Client: How can a binder grip an exposed, largely oily patch bordered by polar and charged side chains? My target is a Rap1a/Tai family immunity protein from Thiomonas.

Target: MNILQRWRAIGGQKMGSKKLSFLFCITFFFFFFVNKSAQADSHELTTTNMYYTLKNINDLSYSFWQGYVEGVAETSPIYCPPAGNTVGQNVQIVVNWLGSHPKVWIMPPSIAASLALNDAYPCKNK

Starting minibinder: SELRRRIEEVREKMKETRERIMRNIGKDKEKVRRDLAKLLKLLKELNELLWEAKDKGVLTEEEVLEVAGYESPILEAFLPIVLPRMQ

Predicted complex (target, then binder):
Amino acid sequence: MNILQRWRAIGGQKMGSKKLSFLFCITFFFFFFVNKSAQADSHELTTTNMYYTLKNINDLSYSFWQGYVEGVAETSPIYCPPAGNTVGQNVQIVVNWLGSHPKVWIMPPSIAASLALNDAYPCKNK
Amino acid sequence: SELRRRIEEVREKMKETRERIMRNIGKDKEKVRRDLAKLLKLLKELNELLWEAKDKGVLTEEEVLEVAGYESPILEAFLPIVLPRMQ
Repeated sequence: MNILQRWRAIGGQKMGSKKLSFLFCITFFFFFFVNKSAQADSHELTTTNMYYTLKNINDLSYSFWQGYVEGVAETSPIYCPPAGNTVGQNVQIVVNWLGSHPKVWIMPPSIAASLALNDAYPCKNK
Repeated sequence: SELRRRIEEVREKMKETRERIMRNIGKDKEKVRRDLAKLLKLLKELNELLWEAKDKGVLTEEEVLEVAGYESPILEAFLPIVLPRMQ
């Protein structure tokens, strides 16, 4: 008895909304959801996320972080990679280096990747 | 302590190196490149000193995070200013 009364009261409030109010709620929810997702994406740029994502080629963010690492590797003149260097090699260098340097994970991913690549590809001083 | 002094010395060297890069942009491309590599090595050295100081009880973990959280974003913001001008 009380369960049916509670259900009818709750349902009546929501069912009392017209089609116009229902459409407003859907559009309002969509705007909030989109904004929240955009803010969450700005917080996903962490060295921890880069490391764990690049360990799993099936991760939905793998291609993003692969491109991120390659962008760091290609836009810095401070690395001297050998001829024939590949994206896969750079990803592996970053993952392996981060795995052995967990204290670096407090740094931004651009810096952490730069440290890994600089360690692997020092330029000759001569 | 000696560790605190070494940490501050590395931070001063990083500041001096950034200032030298800004003076040499557009003038000495190879000097700028070497100084960028030096900044990365100094940041790595700083991180190692910070965690050594934490392990020895000279700094708290919060103090380590405060210094690293100040210095690494400065370097991250600095690179986009310099790299486009190096060809």

Consultant: It has to cover that patch without crowding it or burying unpaired polar groups. Every structure and binding effect here is computed, a judgment of a modelled interface rather than a measurement. Each step is compared with the reference, the best design so far. Mutated residues are the binder's, and the partners they touch are the target's.

Client: Take arginine 34 to glutamine, in helix 2, where arginine has no steady partner. My colleague expects weaker binding. Do you?

Consultant: No, predicted binding is comparable, so the reference stays. Gln34 only grazes Lys126, suggesting a peripheral position.

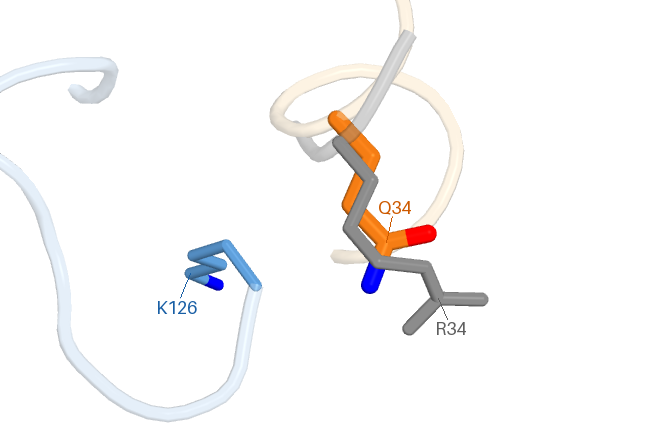
Arginine 34 to glutamine near Lys126, with the old side chain gray, the new orange and target residues blue. Here and below, any dashes link polar atoms that lie close in one sampled model; a bond that most other predictions lack is treated as absent in the text.

Client: In helix 2, Leu36 touches Ile78, while Trp51 touches Lys103 and Ile106. Is leucine 36 to isoleucine with tryptophan 51 to methionine stronger, weaker or unchanged?

Consultant: Far weaker, by prediction, with no reliable binding arrangement. Losing the broad ring may matter, but the mutations can't be separated here.

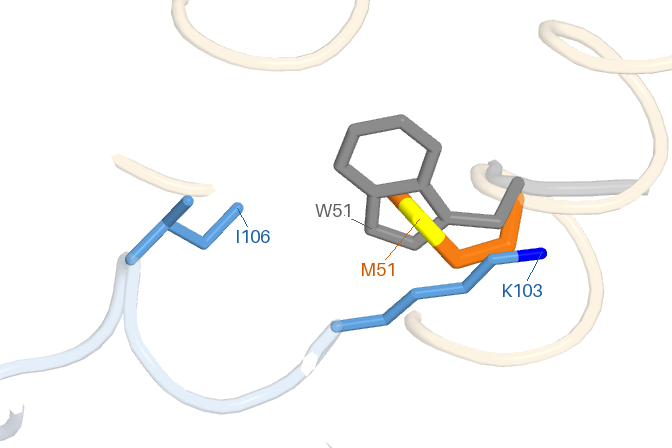
Tryptophan 51 to methionine, overlaid on the earlier pose near target Lys103 and Ile106.

Client: In helix 3, Ser72 touches Pro108 and Leu75 touches Ile111; Glu76 touches both and hydrogen-bonds to Ser110. True or false: serine 72 to alanine, leucine 75 to valine and glutamate 76 to phenylalanine together beat the reference.

Consultant: False, they are predicted to fall far behind, without a dependable placement. Phenylalanine cannot keep that hydrogen bond, though any of the three could be responsible.

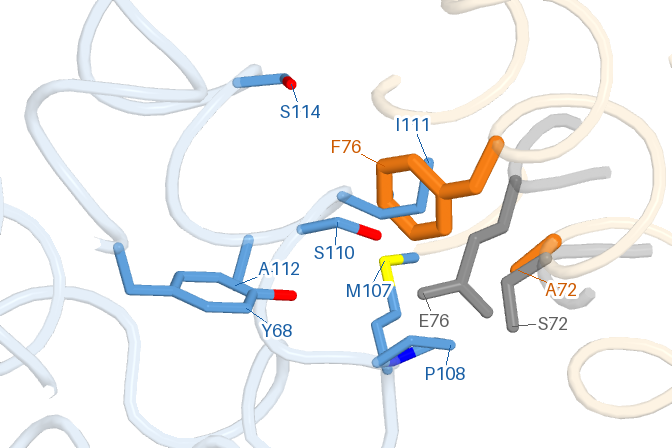
Glutamate 76 to phenylalanine and serine 72 to alanine, overlaid on the earlier pose near target Pro108, Ser110 and Ile111.

Client: Also in helix 3, Ala68 touches Ile106 and Leu79 grazes Ile111. Would alanine 68 to isoleucine with leucine 79 to tryptophan bind more poorly?

Consultant: No, predicted binding is far stronger, making this the reference. Ile68 reaches Ile106 and Met107, and Trp79 rests on Ile78. Larger nonpolar groups plausibly fill gaps, though their shares are unknown.

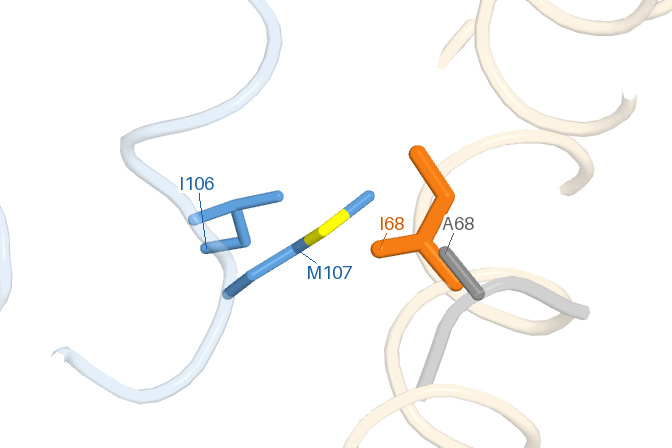
Alanine 68 to isoleucine beside target Ile106 and Met107.

Client: Trp51 now touches just Lys103. Where does tryptophan 51 to methionine alone fall?

Consultant: Among the far weaker predictions, with no trustworthy pose. A flat ring probably covers lysine's hydrocarbon stem better than a thin, flexible chain.

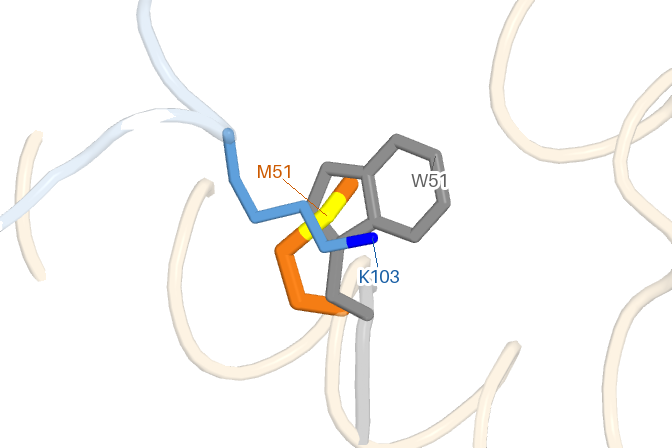
Tryptophan 51 to methionine, overlaid on the earlier pose near target Lys103.

Client: Glu76 still touches Pro108 and Ile111 and bonds to Ser110. Would glutamate 76 to asparagine outperform it?

Consultant: No, it is predicted to underperform. Asn76 keeps the same partners and hydrogen bond, so contacts don't explain this; charge or reach may matter.

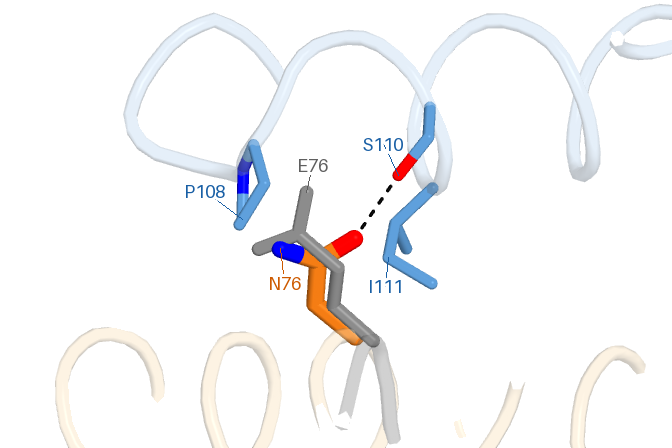
Glutamate 76 to asparagine beside target Pro108, Ser110 and Ile111.

Client: Glu30 brushes Asn125, Lys44 touches Trp97, and Met86 touches Pro77. My colleague doubts glutamate 30 to glutamine, lysine 44 to arginine and methionine 86 to isoleucine. Do the predictions agree?

Consultant: Yes, modelled binding weakens. Arg44 forms a salt bridge with Asp119 and Ile86 keeps Pro77, but Gln30 lacks a steady partner, and binder Ala37 loses a backbone hydrogen bond to Asn118. An exposed ion pair may not repay such losses.

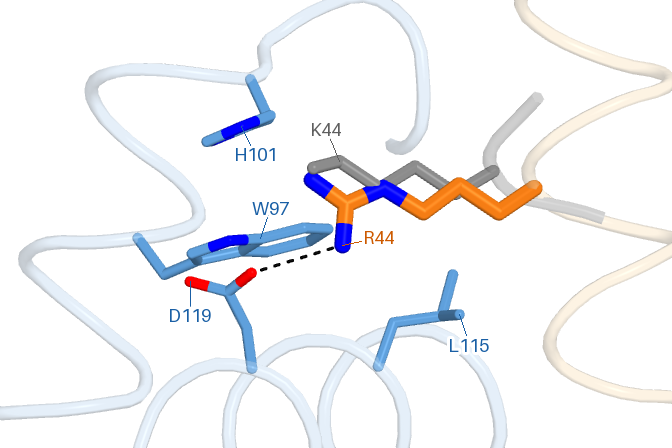
Lysine 44 to arginine near target Trp97 and Asp119.

Client: Along helix 2, Arg34 touches Lys126, Lys44 touches Trp97, and Asn47 touches Met107. Classify arginine 34 to glutamine, lysine 44 to tryptophan and asparagine 47 to valine.

Consultant: A far weaker binder, as computed. Gln34 meets Asn125, Trp44 spreads from Trp97 to Leu115, and Val47 adds Lys103 and Ile106. Yet binder Leu36 loses Ile78, so the extra bulk may disturb seating elsewhere.

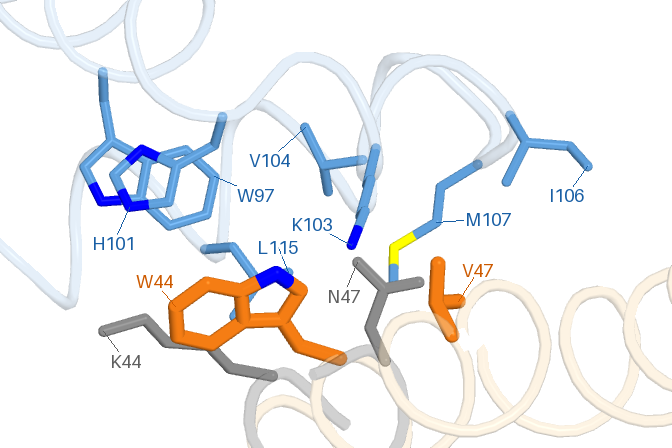
Lysine 44 to tryptophan and asparagine 47 to valine near target Trp97, Met107 and Leu115.

Client: True or false: asparagine 47 to alanine, changing only that neighbor of Met107, beats the reference.

Consultant: True, predicted binding improves, and this becomes the reference. Ala47 keeps Met107 while the binder shifts, bringing its Leu43 onto Ile111 and its Lys44 onto Leu115. A small methyl probably suits this oily spot better than a polar amide.

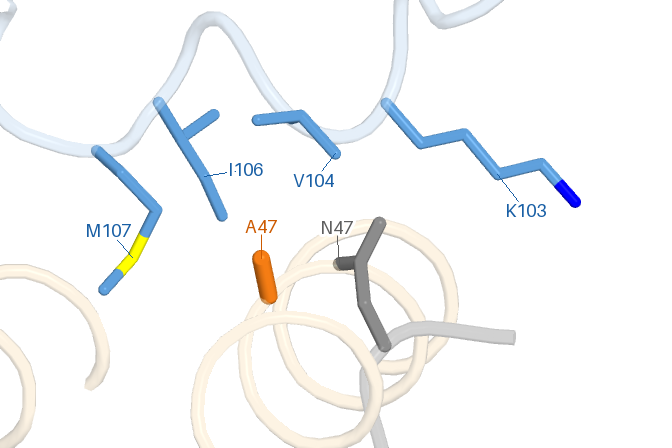
Asparagine 47 to alanine near target Val104 and Met107.

Client: Arg33 hydrogen-bonds to Pro77's backbone; Leu40 touches Ile78, Ser114, Leu115 and Asn118; Lys44 touches Trp97 and Leu115. Would arginine 33 to methionine, leucine 40 to tryptophan and lysine 44 to tryptophan weaken binding?

Consultant: Yes, greatly, in the prediction. Met33 loses the hydrogen bond, Trp40 keeps only Ile78 and Leu115, and Trp44 adds Asp119. The binder moves and its Leu75 leaves Ile111, perhaps because the rings wedge the surfaces apart.

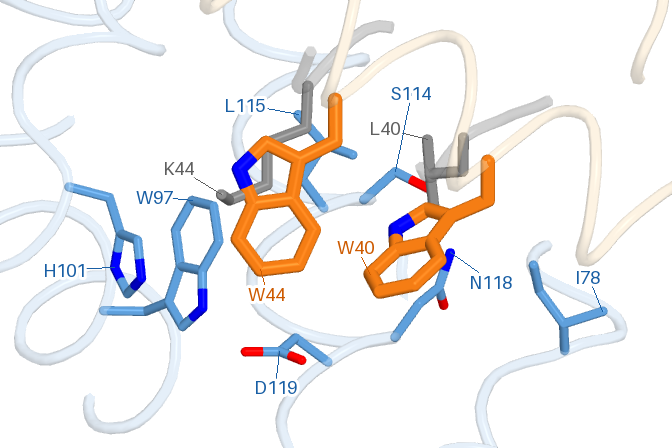
Leucine 40 and lysine 44, each to tryptophan, near target Ile78, Trp97 and Leu115.

Client: Arg34 touches Asn125, Leu36 touches Ile78, and Trp51 touches Lys103 and Ile106. How would you sort arginine 34 to alanine, leucine 36 to phenylalanine and tryptophan 51 to glutamine?

Consultant: Under weaker predicted binding. Ala34 loses its partner, Phe36 moves to Pro77, and Gln51 keeps both neighbors. Losing the aromatic at 51 may contribute, but it isn't isolated.

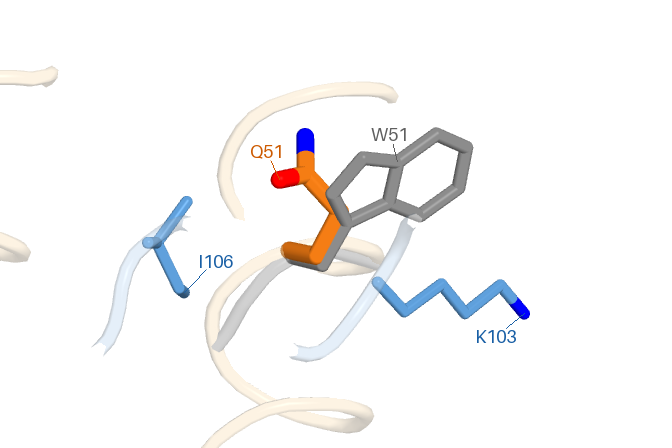
Tryptophan 51 to glutamine beside target Lys103 and Ile106.

Client: Ile68 spans Ile106, Met107 and Pro108. Does isoleucine 68 to alanine come out ahead?

Consultant: No, it is predicted to trail badly. Ala68 reaches only Met107, which suggests isoleucine's coverage of this loop matters in its own right.

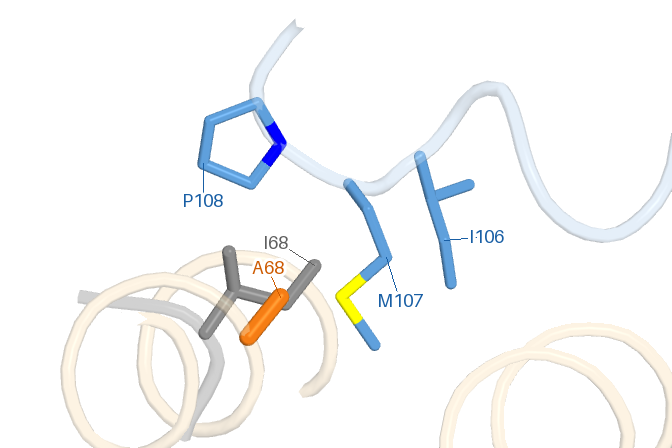
Isoleucine 68 to alanine near target Ile106, Met107 and Pro108.

Client: Ala37, in helix 2, touches Ile78. Is my colleague justified in expecting a loss from alanine 37 to leucine?

Consultant: Yes, predicted binding drops. Leu37 merely skims Ile78 and Asn118, the pose changes, and binder Ile68 loses Met107 and Pro108. Leucine is probably too long here.

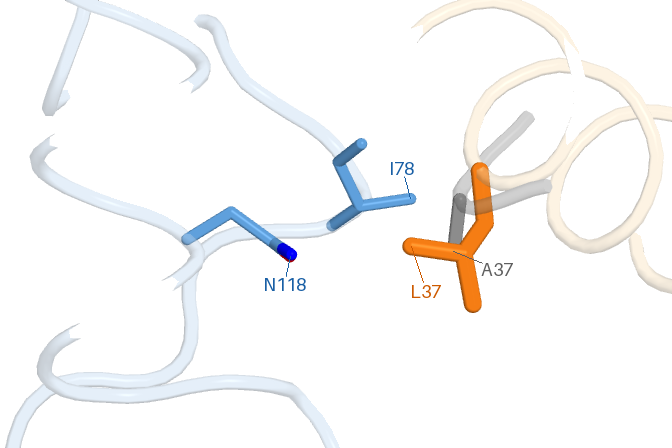
Alanine 37 to leucine near target Ile78 and Asn118.

Client: Ala47 touches Met107, Leu75 touches Ile111, and Glu76 bonds to Ser110. Stronger, weaker or level for alanine 47 to leucine, leucine 75 to lysine and glutamate 76 to lysine?

Consultant: Much weaker, as modelled, with no convincing placement. Crowding at 47, charge against Ile111 and charge reversal at 76 are all plausible causes.

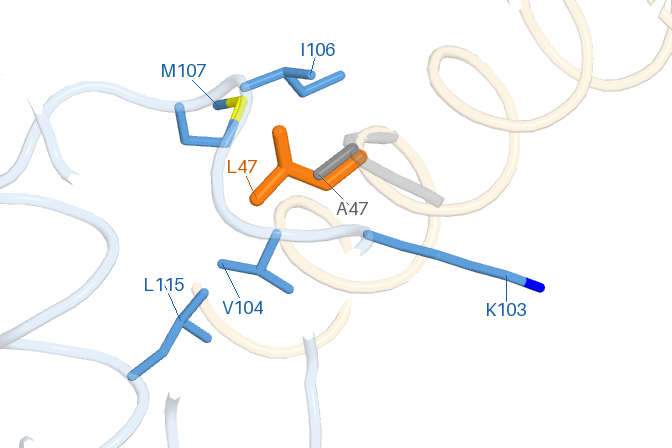
Alanine 47 to leucine, overlaid on the earlier pose near target Val104 and Met107.

Client: Arg34 touches Asn125, Ala37 touches Ile78, and Leu43 touches Met107 and Ile111. True or false: arginine 34 to glutamine, alanine 37 to valine and leucine 43 to phenylalanine outperform the reference.

Consultant: True, predicted binding strengthens, and all three carry forward. Gln34 brushes Asn125, Val37 meets Ile78 and Asn118, and Phe43 adds Pro108. Snugger nonpolar packing seems likely, although no single mutation can take the credit.

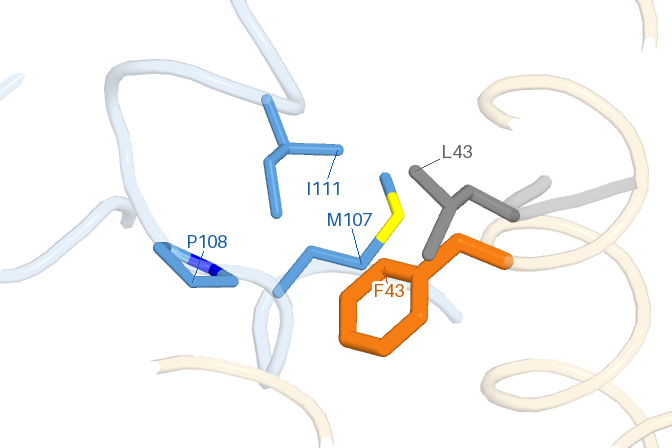
Leucine 43 to phenylalanine beside target Met107, Pro108 and Ile111.

Client: Glu48 touches Val104, and Glu76 touches Pro108. Would glutamate 48 to arginine with glutamate 76 to tyrosine bind more poorly?

Consultant: Yes, far more poorly by prediction, with no credible pose. Removing two negative charges or adding bulk could explain it.

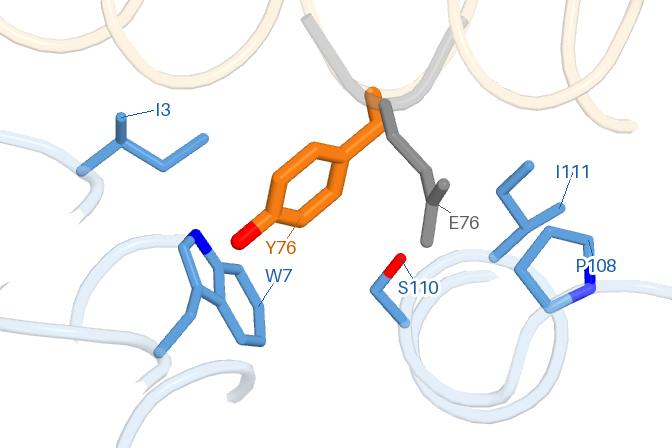
Glutamate 76 to tyrosine, overlaid on the earlier pose near target Pro108, Ser110 and Ile111.

Client: Phe43 covers Met107, Pro108 and Ile111. Where does phenylalanine 43 to tyrosine belong?

Consultant: With the weaker predicted binders. Tyr43 loses Ile111, probably because its hydroxyl fits poorly among nonpolar neighbors.

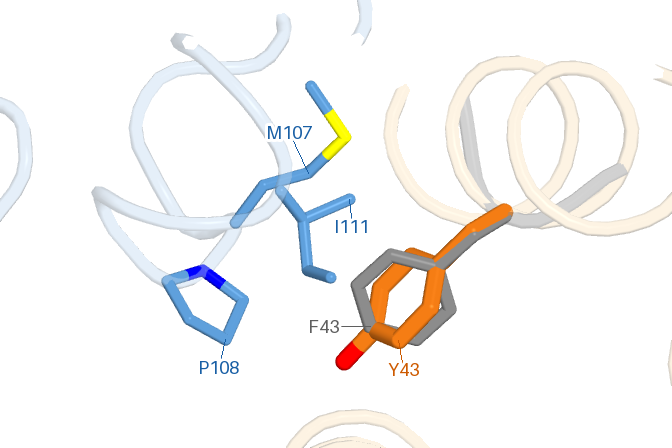
Phenylalanine 43 to tyrosine beside target Met107, Pro108 and Ile111.

Client: Which design is best overall?

Consultant: The one carrying Gln34, Val37, Phe43, Ala47, Ile68 and Trp79. Its modelled interface is confident, and its predicted binding far exceeds the start's.

Its sequence: SELRRRIEEVREKMKETRERIMRNIGKDKEKVRQDLVKLLKLFKELAELLWEAKDKGVLTEEEVLEVIGYESPILEAFWPIVLPRMQ

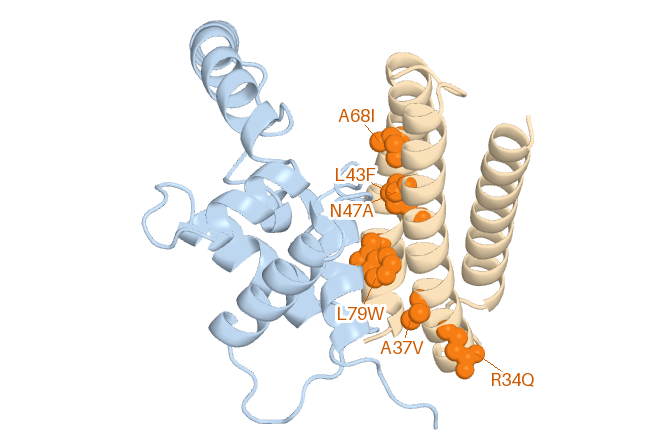
The final complex, with the target pale blue, the binder pale orange and changed side chains as orange spheres.

Client: What does this target want from a binder?

Consultant: The predictions favor fitted nonpolar packing in two areas. Around the target's Ile106 to Ile111, they favor the binder's Phe43, Ile68 and Leu75, with a small Ala47. Around the target's Pro77, Ile78 and Leu115, they favor the binder's Val37, Leu40 and Trp79, though these were never changed singly in that form. At the edges, they favor keeping binder Trp51 against target Lys103, and binder Glu76, since every variant replacing it fares worse.

They disfavor leucine at 37, a hydroxyl at 43, and shrinking 51 or 68. Tryptophan at 40 or 44 and lysine at 75 also look unfavorable, but only on evidence from combined mutations.